The target was a phage virion morphogenesis protein from Arcobacteraceae, possibly a single domain of it: MQITLKLENMEAVKRKLENIEGNITDTTPLMGEIANYLYNISKDSFDDEKDTRGNAWTPLSEATKKYKGTSKLLYKEGDMQRGLISESDNDSAKVGITTVNDDDYFYPMVHQFGADNAGRNKKTKIPQREFMPITIDGEIYSDVSDRIEEITVEFIESGLK

The starting design was a 75-residue minibinder: MEEFLKRVKELAELLVSQLGFEITAKPEKDGKGKKGKELTLTVKKPKNLKDFNKSKRFKKLFKKIVKDLEKEAKA

The predicted pose of the binder on its target:
């Protein structure tokens, strides 16, 4: 009876170890969770018109709302939101915008970071309307990287269950 | 069990420490660009999964996990 219990305990230990090793080797579900998390950050920014930290974007002026250019601005935001991709596989998770309907002007960069000297006269200021959780220096925000670590820990720990 | 969970967290931290973050924003003006107009954030594992699974740090930590589990199973 006690010998039988020890063998069953060792088989359960081996299975849990195999589950944990499997979670580290086959990370497709983990990368899917990471991609979904990152995608939802950007989607929520567009939906709520807020940066990735919850601060409202600069609103359109009342004159712009009455002007025909307001429709074009809203169309470009909708085009960016529809073009937001989420891709993942065993090796990576990728979120962002890879194409726009303007071969000469990649306007997602200007929306993300703003511009001080836009336009032909170099006098147009475009305010930052951030939708991705990255700094001007091209680094991920620390709270987002911390959350990715949490997702990873929870995923690997699930092998104990 | 608490010691085992701590070591599982160390494995997760080892994996996270090997993740790469790529931020791509390369507007192409002329000449080279069949692509290069994108704004993306990519989280990557190392290109060679064999290097991750074969690292001395990973193997040492995994052996500690095995020993901790075997010790718990015998208690």
């Amino acid at each position: 009876m006690q010998i039988t219990l020890k063998l069953e305990n060792m088989e359960a230990v081996k299975r849990k170890l195999e589950n944990i090793e499997g979670n580290i080797t086959d990370t497709t579900p983990l990368m899917g969770e990471i991609a979904n998390y990152l995608y939802n950050i950007s989607k929520d920014s567009f939906d709520d018109e807020k940066d990735t930290r919850g601060n409202a974007w600069t609103p359109l002026s009342e004159a712009t709302k009455k002007y025909k250019g307001t429709s074009k601005l809203l169309y470009k935001e909708g085009d960016m939101q529809r073009g937001l991709i989420s891709e993942s596989d065993n090796d990576s998770a990728k979120v962002g915008i890879t194409t726009v309907n303007d071969d000469d002007y990649f306007y997602p960069m200007v929306h993300q970071f703003g511009a001080d000297n836009a336009g032909r006269n170099k006098k147009t200021k475009i305010p930052q309307r951030e939708f991705m959780p990255i700094t001007i220096d091209g680094e991920i925000y620390s709270d987002v990287s911390d959350r990715i670590e949490e997702i990873t820990v929870e995923f690997i720990e699930s092998g104990l269950k | 069990m608490e010691e085992f969970l701590k070591r599982v967290k160390e494995l997760a931290e080892l994996l996270v420490s090997q993740l790469g973050f790529e931020i791509t924003a390369k507007p192409e003006k002329d000449g080279k660009g069949k692509k290069g107009k994108e704004l993306t954030l990519t989280v990557k594992k190392p290109k060679n999964l064999k290097d991750f699974n074969k690292s001395k740090r990973f193997k040492k930590l995994f052996k500690k996990i095995v020993k901790d589990l075997e010790k718990e199973a015998k208690a």

The site combined an exposed strand with a largely hydrophobic helical surface. The binder's second strand paired with target A93, V95 and I97, placing L39, L41 and V43 against mostly nonpolar side chains, while its two helices covered target residues including L17, I24, V153 and L160. All structures and binding outcomes here were computed, not measured.

## Variant 1: D30K + L41I

D30K + L41I gave a loss in predicted affinity. Loop position 30 made no stable contact with either charge. On the second strand, I41 kept the backbone hydrogen bond to target V95 and added packing against target M132, P133 and I134, while binder A73 lost its hydrogen bond to target N9. These mixed changes did not clearly explain the loss. The starting design remained the current lead.

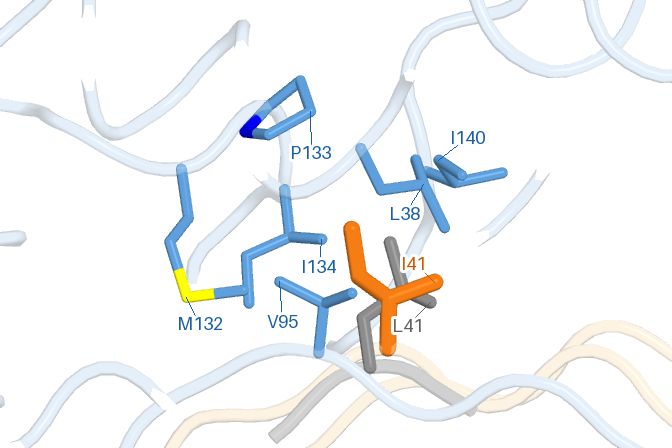
L41I beside target L38, V95, M132 and I134, with the old side chain gray, the new one orange and target residues blue. Only one of the repeated predictions is pictured each time, with dashes for its possible hydrogen bonds; the text follows the consensus of the predictions, so the two can differ.

## Variant 2: L11R + L39V + L41I

The binder received L11R + L39V + L41I, and the predicted outcome was a large improvement. In the first helix, position 11 exchanged packing on target I24 for a salt bridge with target E21. The smaller V39 gave up target F106 but kept its other contacts, and I41 again reached target M132, P133 and I134. Beta-branched residues generally suit strands, which may have complemented the new charge pair, although no substitution was isolated. All three were carried forward in the current lead.

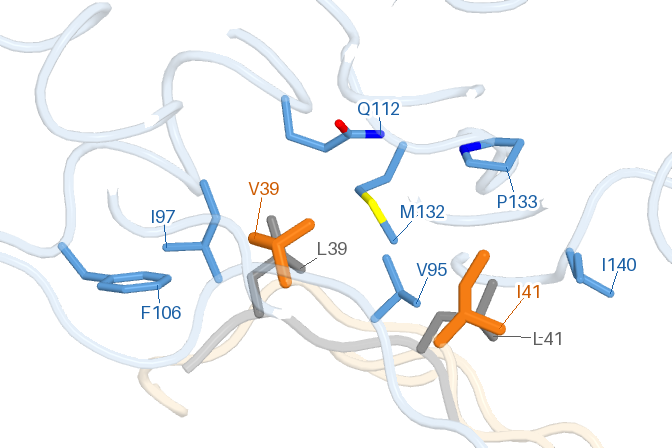
L39V and L41I with target V95, I97, F106, M132 and P133.

## Variant 3: K37F + K45F

The K37F + K45F variant was predicted to bind less strongly than the current lead. Loop position 37 moved from target F106 to target I85, E87, K94 and T98. F45, also in a loop, met target M31 but could not reproduce lysine's hydrogen bonds to target T27 and the N90 backbone. The aromatic packing may not have repaid the lost polar contacts.

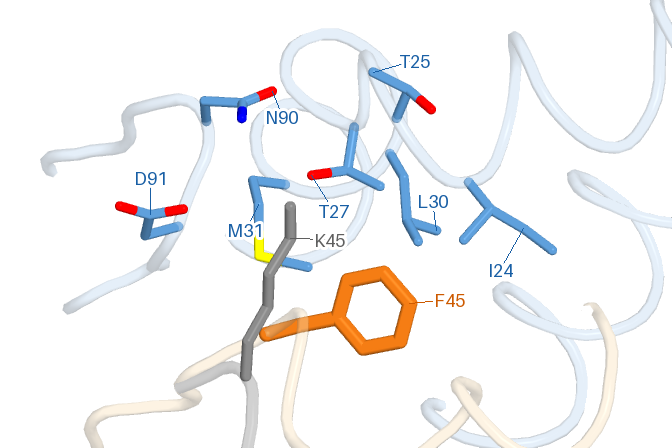
K45F with target T27, M31, N90 and D91.

## Variant 4: L19K + I23Y + I41F

Relative to the current lead, L19K + I23Y + I41F sharply lowered predicted affinity. K19 abandoned the loop's packing on target I24 and I156, while Y23 in the first strand kept target I140 and added S145. F41 lost target I140, and nearby binder V39 lost target Q112 and F131. A charge facing nonpolar residues and a ring crowding the strand were both plausible causes.

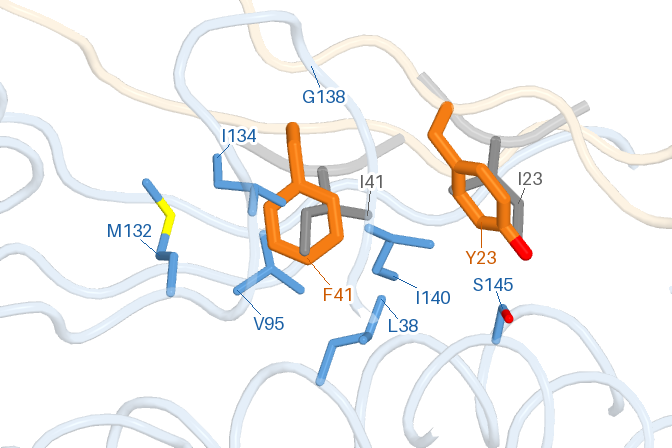
I41F and I23Y with target L38, M132, I140 and S145.

## Variant 5: E28G + T40R + L61A

Built into the current lead, E28G + T40R + L61A loosened modelled binding. Loop position 28 only grazed the target either way. R40 lost the strand's packing on target K94, and binder E38 lost its salt bridge to that lysine. In the second helix, A61 kept target V153 but no longer reached I156 or E157, and binder K64 lost its salt bridge to target E157. Either region could have been responsible.

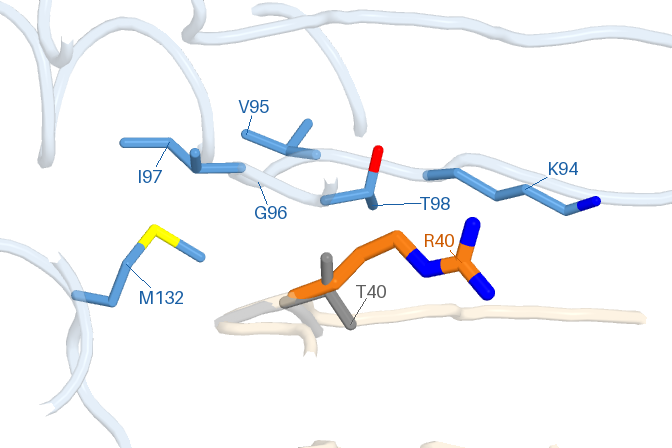
T40R with target K94, V95 and G96.

## Variant 6: E38R + F58L

E38R + F58L produced a large loss in predicted affinity. Reversing the charge at loop position 38 turned a salt bridge with target K94 into a close approach of two positive groups. In the second helix, F58 had rested on target T152 and V153, whereas leucine merely brushed V153. Repulsion and poorer packing may both have contributed.

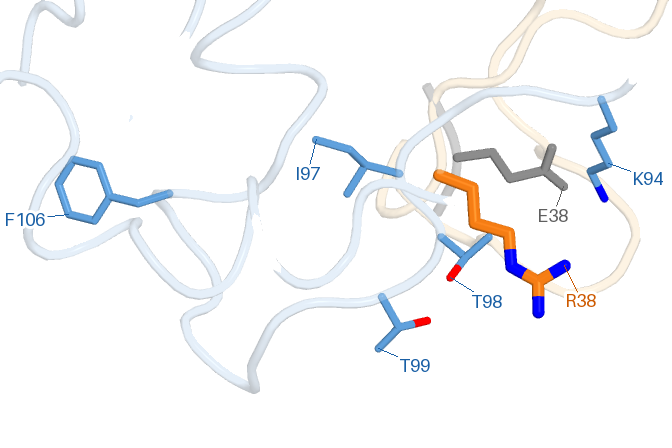
E38R with target K94 and T98.

## Variant 7: L15F + V43W

With L15F + V43W, the computed outcome was a steep decline in binding. Position 15 in the first helix still lay against target E21. On the second strand, W43 kept target I34 and added M31 and I148, but binder F21 lost target I34 and I148, and binder V8 lost target L17. The bulky indole probably gained its contacts by displacing other parts of the binder.

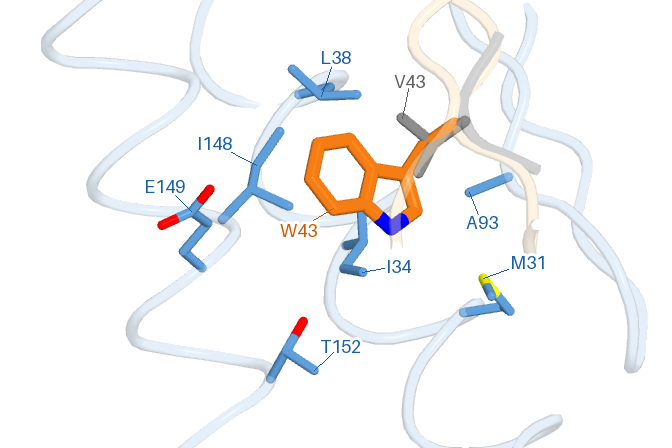
V43W with target M31, I34, A93 and I148.

## Variant 8: F4Y + V43K

The F4Y + V43K variant was expected to bind less strongly. Y4 in the first helix kept target M10 but lost V13. K43 left hydrophobic target I34 for a salt bridge with target D91, and the pose shifted: binder V39 now paired with target V95 instead of I97, and binder I41 with target A93. The strand had slipped by two residues, perhaps to give the lysine polar surroundings.

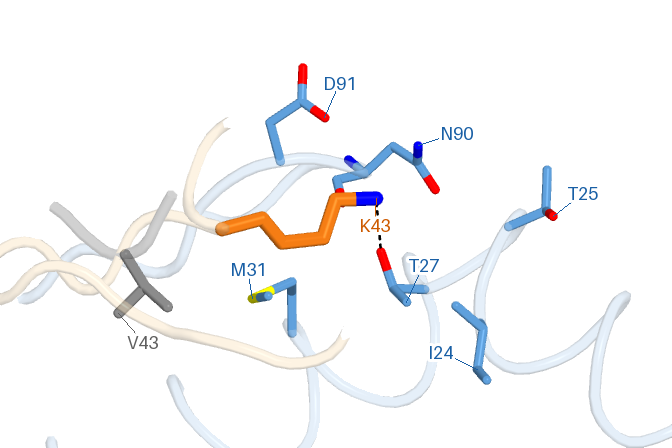
V43K with target T27, N90 and D91, the old binder overlaid on the new pose.

## Variant 9: K37E + T42S + K45Y

Against the current lead, K37E + T42S + K45Y left predicted affinity about level. Position 37 traded target F106 for M109, and strand position 42 remained marginal. Y45 lost lysine's hydrogen bonds but made one to the backbone of target I24 and lay against target T27 and M31, possibly an even exchange. These substitutions were not carried forward.

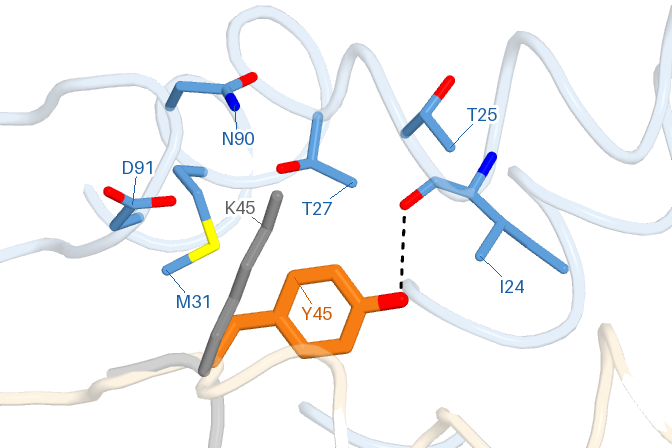
K45Y with target I24, T27, M31 and D91.

## Variant 10: E38W + R57L

Introducing E38W + R57L greatly loosened predicted binding. W38 spread over target K94, G96, I97 and T98 but could form no salt bridge. In the second helix, R57 had paired with target D146, E149 and E150, whereas leucine found no lasting contact. A nonpolar residue likely suited this acidic patch poorly, though its effect could not be separated from the tryptophan's.

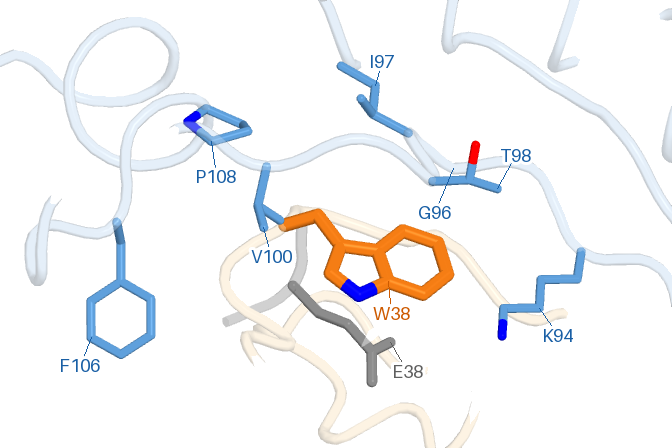
E38W with target K94, G96, I97 and T98.

## Variant 11: V39L + T40R + R57K

V39L + T40R + R57K came out near parity in predicted affinity, and the current lead stayed. L39 regained target F106 but lost M109. R40 sat near the like charge of target K94, and binder E38 lost its salt bridge there. K57 still touched target E149 and E150, without salt bridges. Unless the effects cancelled, those bridges were dispensable, and the tolerance of T40R pointed toward L61A or E28G as the problem in variant 5.

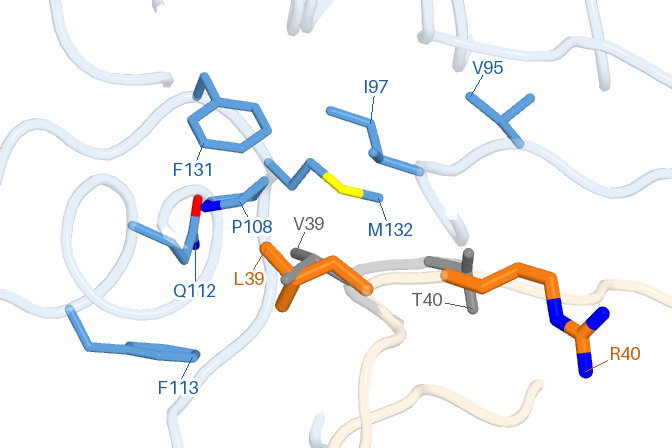
V39L and T40R with target V95, I97, P108, F131 and M132.

## Variant 12: F4S + K45E

The next change was F4S + K45E, and modelled binding declined heavily. F4 had covered target M10 and V13, but serine scarcely reached M10, and binder V8 and L69 both lost target L17. E45 kept hydrogen bonds to target T27 and D91, lost the one to N90, and placed an acid beside that aspartate. Weaker helix packing and a charge mismatch were both possible explanations.

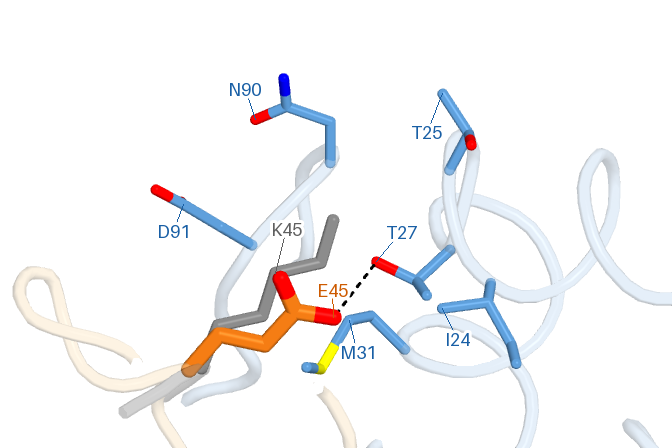
K45E with target T27, M31, N90 and D91.

## Variant 13: V8L + R11A + V39Y

The V8L + R11A + V39Y variant was predicted to bind far less strongly. L8 lost target V13 and only skimmed L17, while A11 gave up the salt bridge to target E21. Y39 kept its backbone pairing but exchanged target P108, Q112 and F131 for F113 and I134. Binder P27 lost target F113 and binder I41 lost target L38, suggesting that the ring disturbed its neighbours.

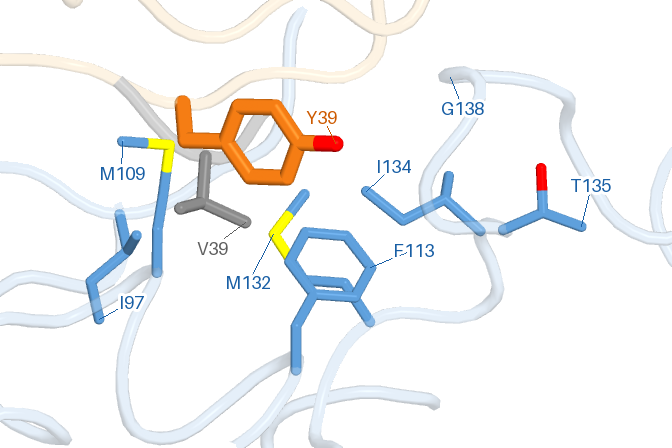
V39Y with target I97, M109, F113, M132 and I134.

## Variant 14: F58M + L69Q

Compared with the current lead, F58M + L69Q lowered computed affinity substantially. M58 left target T152 and V153, and Q69 left target V13, K16 and L17. The pose shifted, and binder R11 lost its salt bridge. Both original residues probably helped seat the second helix, a job for which flexible methionine and polar glutamine seemed less suited.

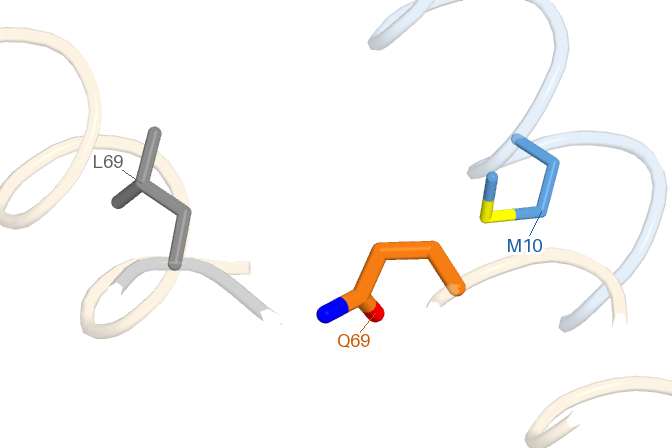
L69Q with target M10, the old binder overlaid on the new pose.

## Variant 15: L19A + D30K

Added to the current lead, L19A + D30K tightened predicted binding. A19 kept target I24 but released I156, and K30 only grazed target I136. Elsewhere, binder F21 moved from target M31 and I34 toward E149, binder I23 gained target S145, and binder K45 switched a hydrogen bond from target N90 to T25. The direct contacts did not explain the gain, so these adjustments may have mattered. Both substitutions were kept, although D30K had also appeared in a losing variant.

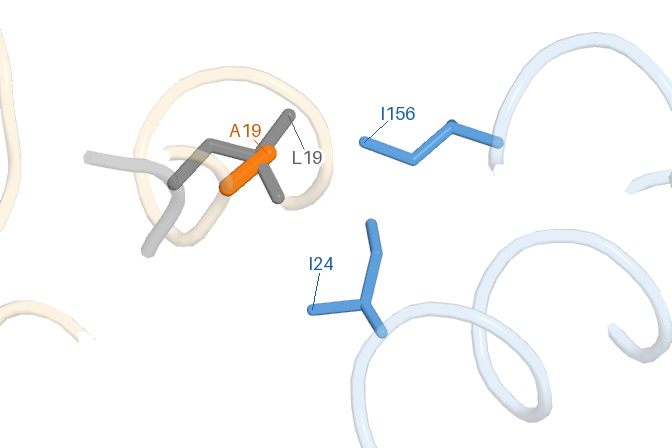
L19A with target I24 and I156.

## Variant 16: E38L + A75I

E38L + A75I brought a large loss in predicted affinity. In the new current lead, E38 touched target T98 without a salt bridge to K94, and leucine did the same. The terminal I75 gained a backbone hydrogen bond to target N9, while binder T40 lost packing on target V95. These small changes did not account for so large a drop.

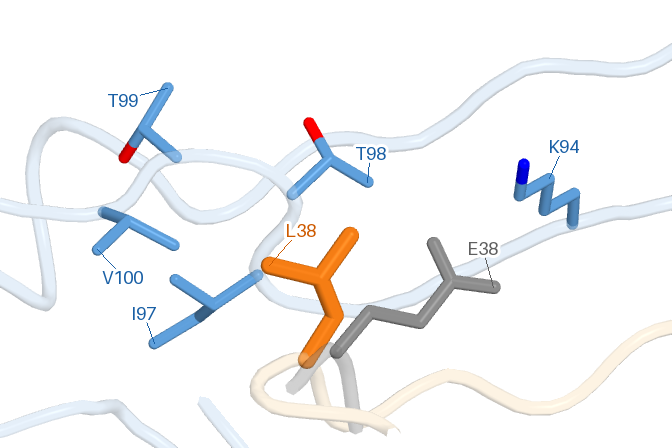
E38L with target K94, I97 and T98.

## The final design and the target's preferences

The best design came from variant 15 and was predicted to bind far better than the start. It carried L11R + L19A + D30K + L39V + L41I: MEEFLKRVKERAELLVSQAGFEITAKPEKKGKGKKGKEVTITVKKPKNLKDFNKSKRFKKLFKKIVKDLEKEAKA

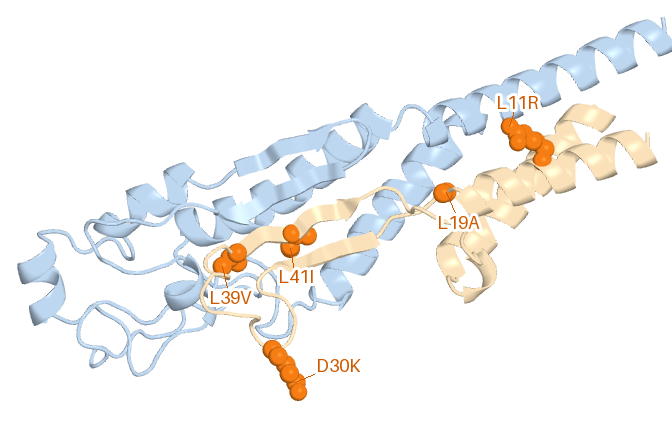
The final complex, with the target pale blue, the binder pale orange and side chains that differ from the start as orange spheres.

Because substitutions always came in groups, preferences at single positions were inferences. The predictions favored a strand paired with target A93, V95 and I97 and carrying modest aliphatic side chains: valine or leucine at binder position 39, isoleucine at 41 and valine at 43. Against the target's helices, they favored keeping the hydrophobic binder residues F4, V8, F58, L61 and L69, with alanine sufficient at 19.

Around that core, they favored binder R11 facing target E21, arginine or lysine at 57 facing the acidic patch at target E149 and E150, and a hydrogen bond donor such as lysine or tyrosine at 45. Binder E38 was best retained, since every variant replacing it fared much worse, for no single clear reason. The things to avoid, by these predictions, were aromatic rings at binder positions 39, 41 and 43, lysine at 19 or 43, and smaller or more polar replacements for the hydrophobic helix anchors.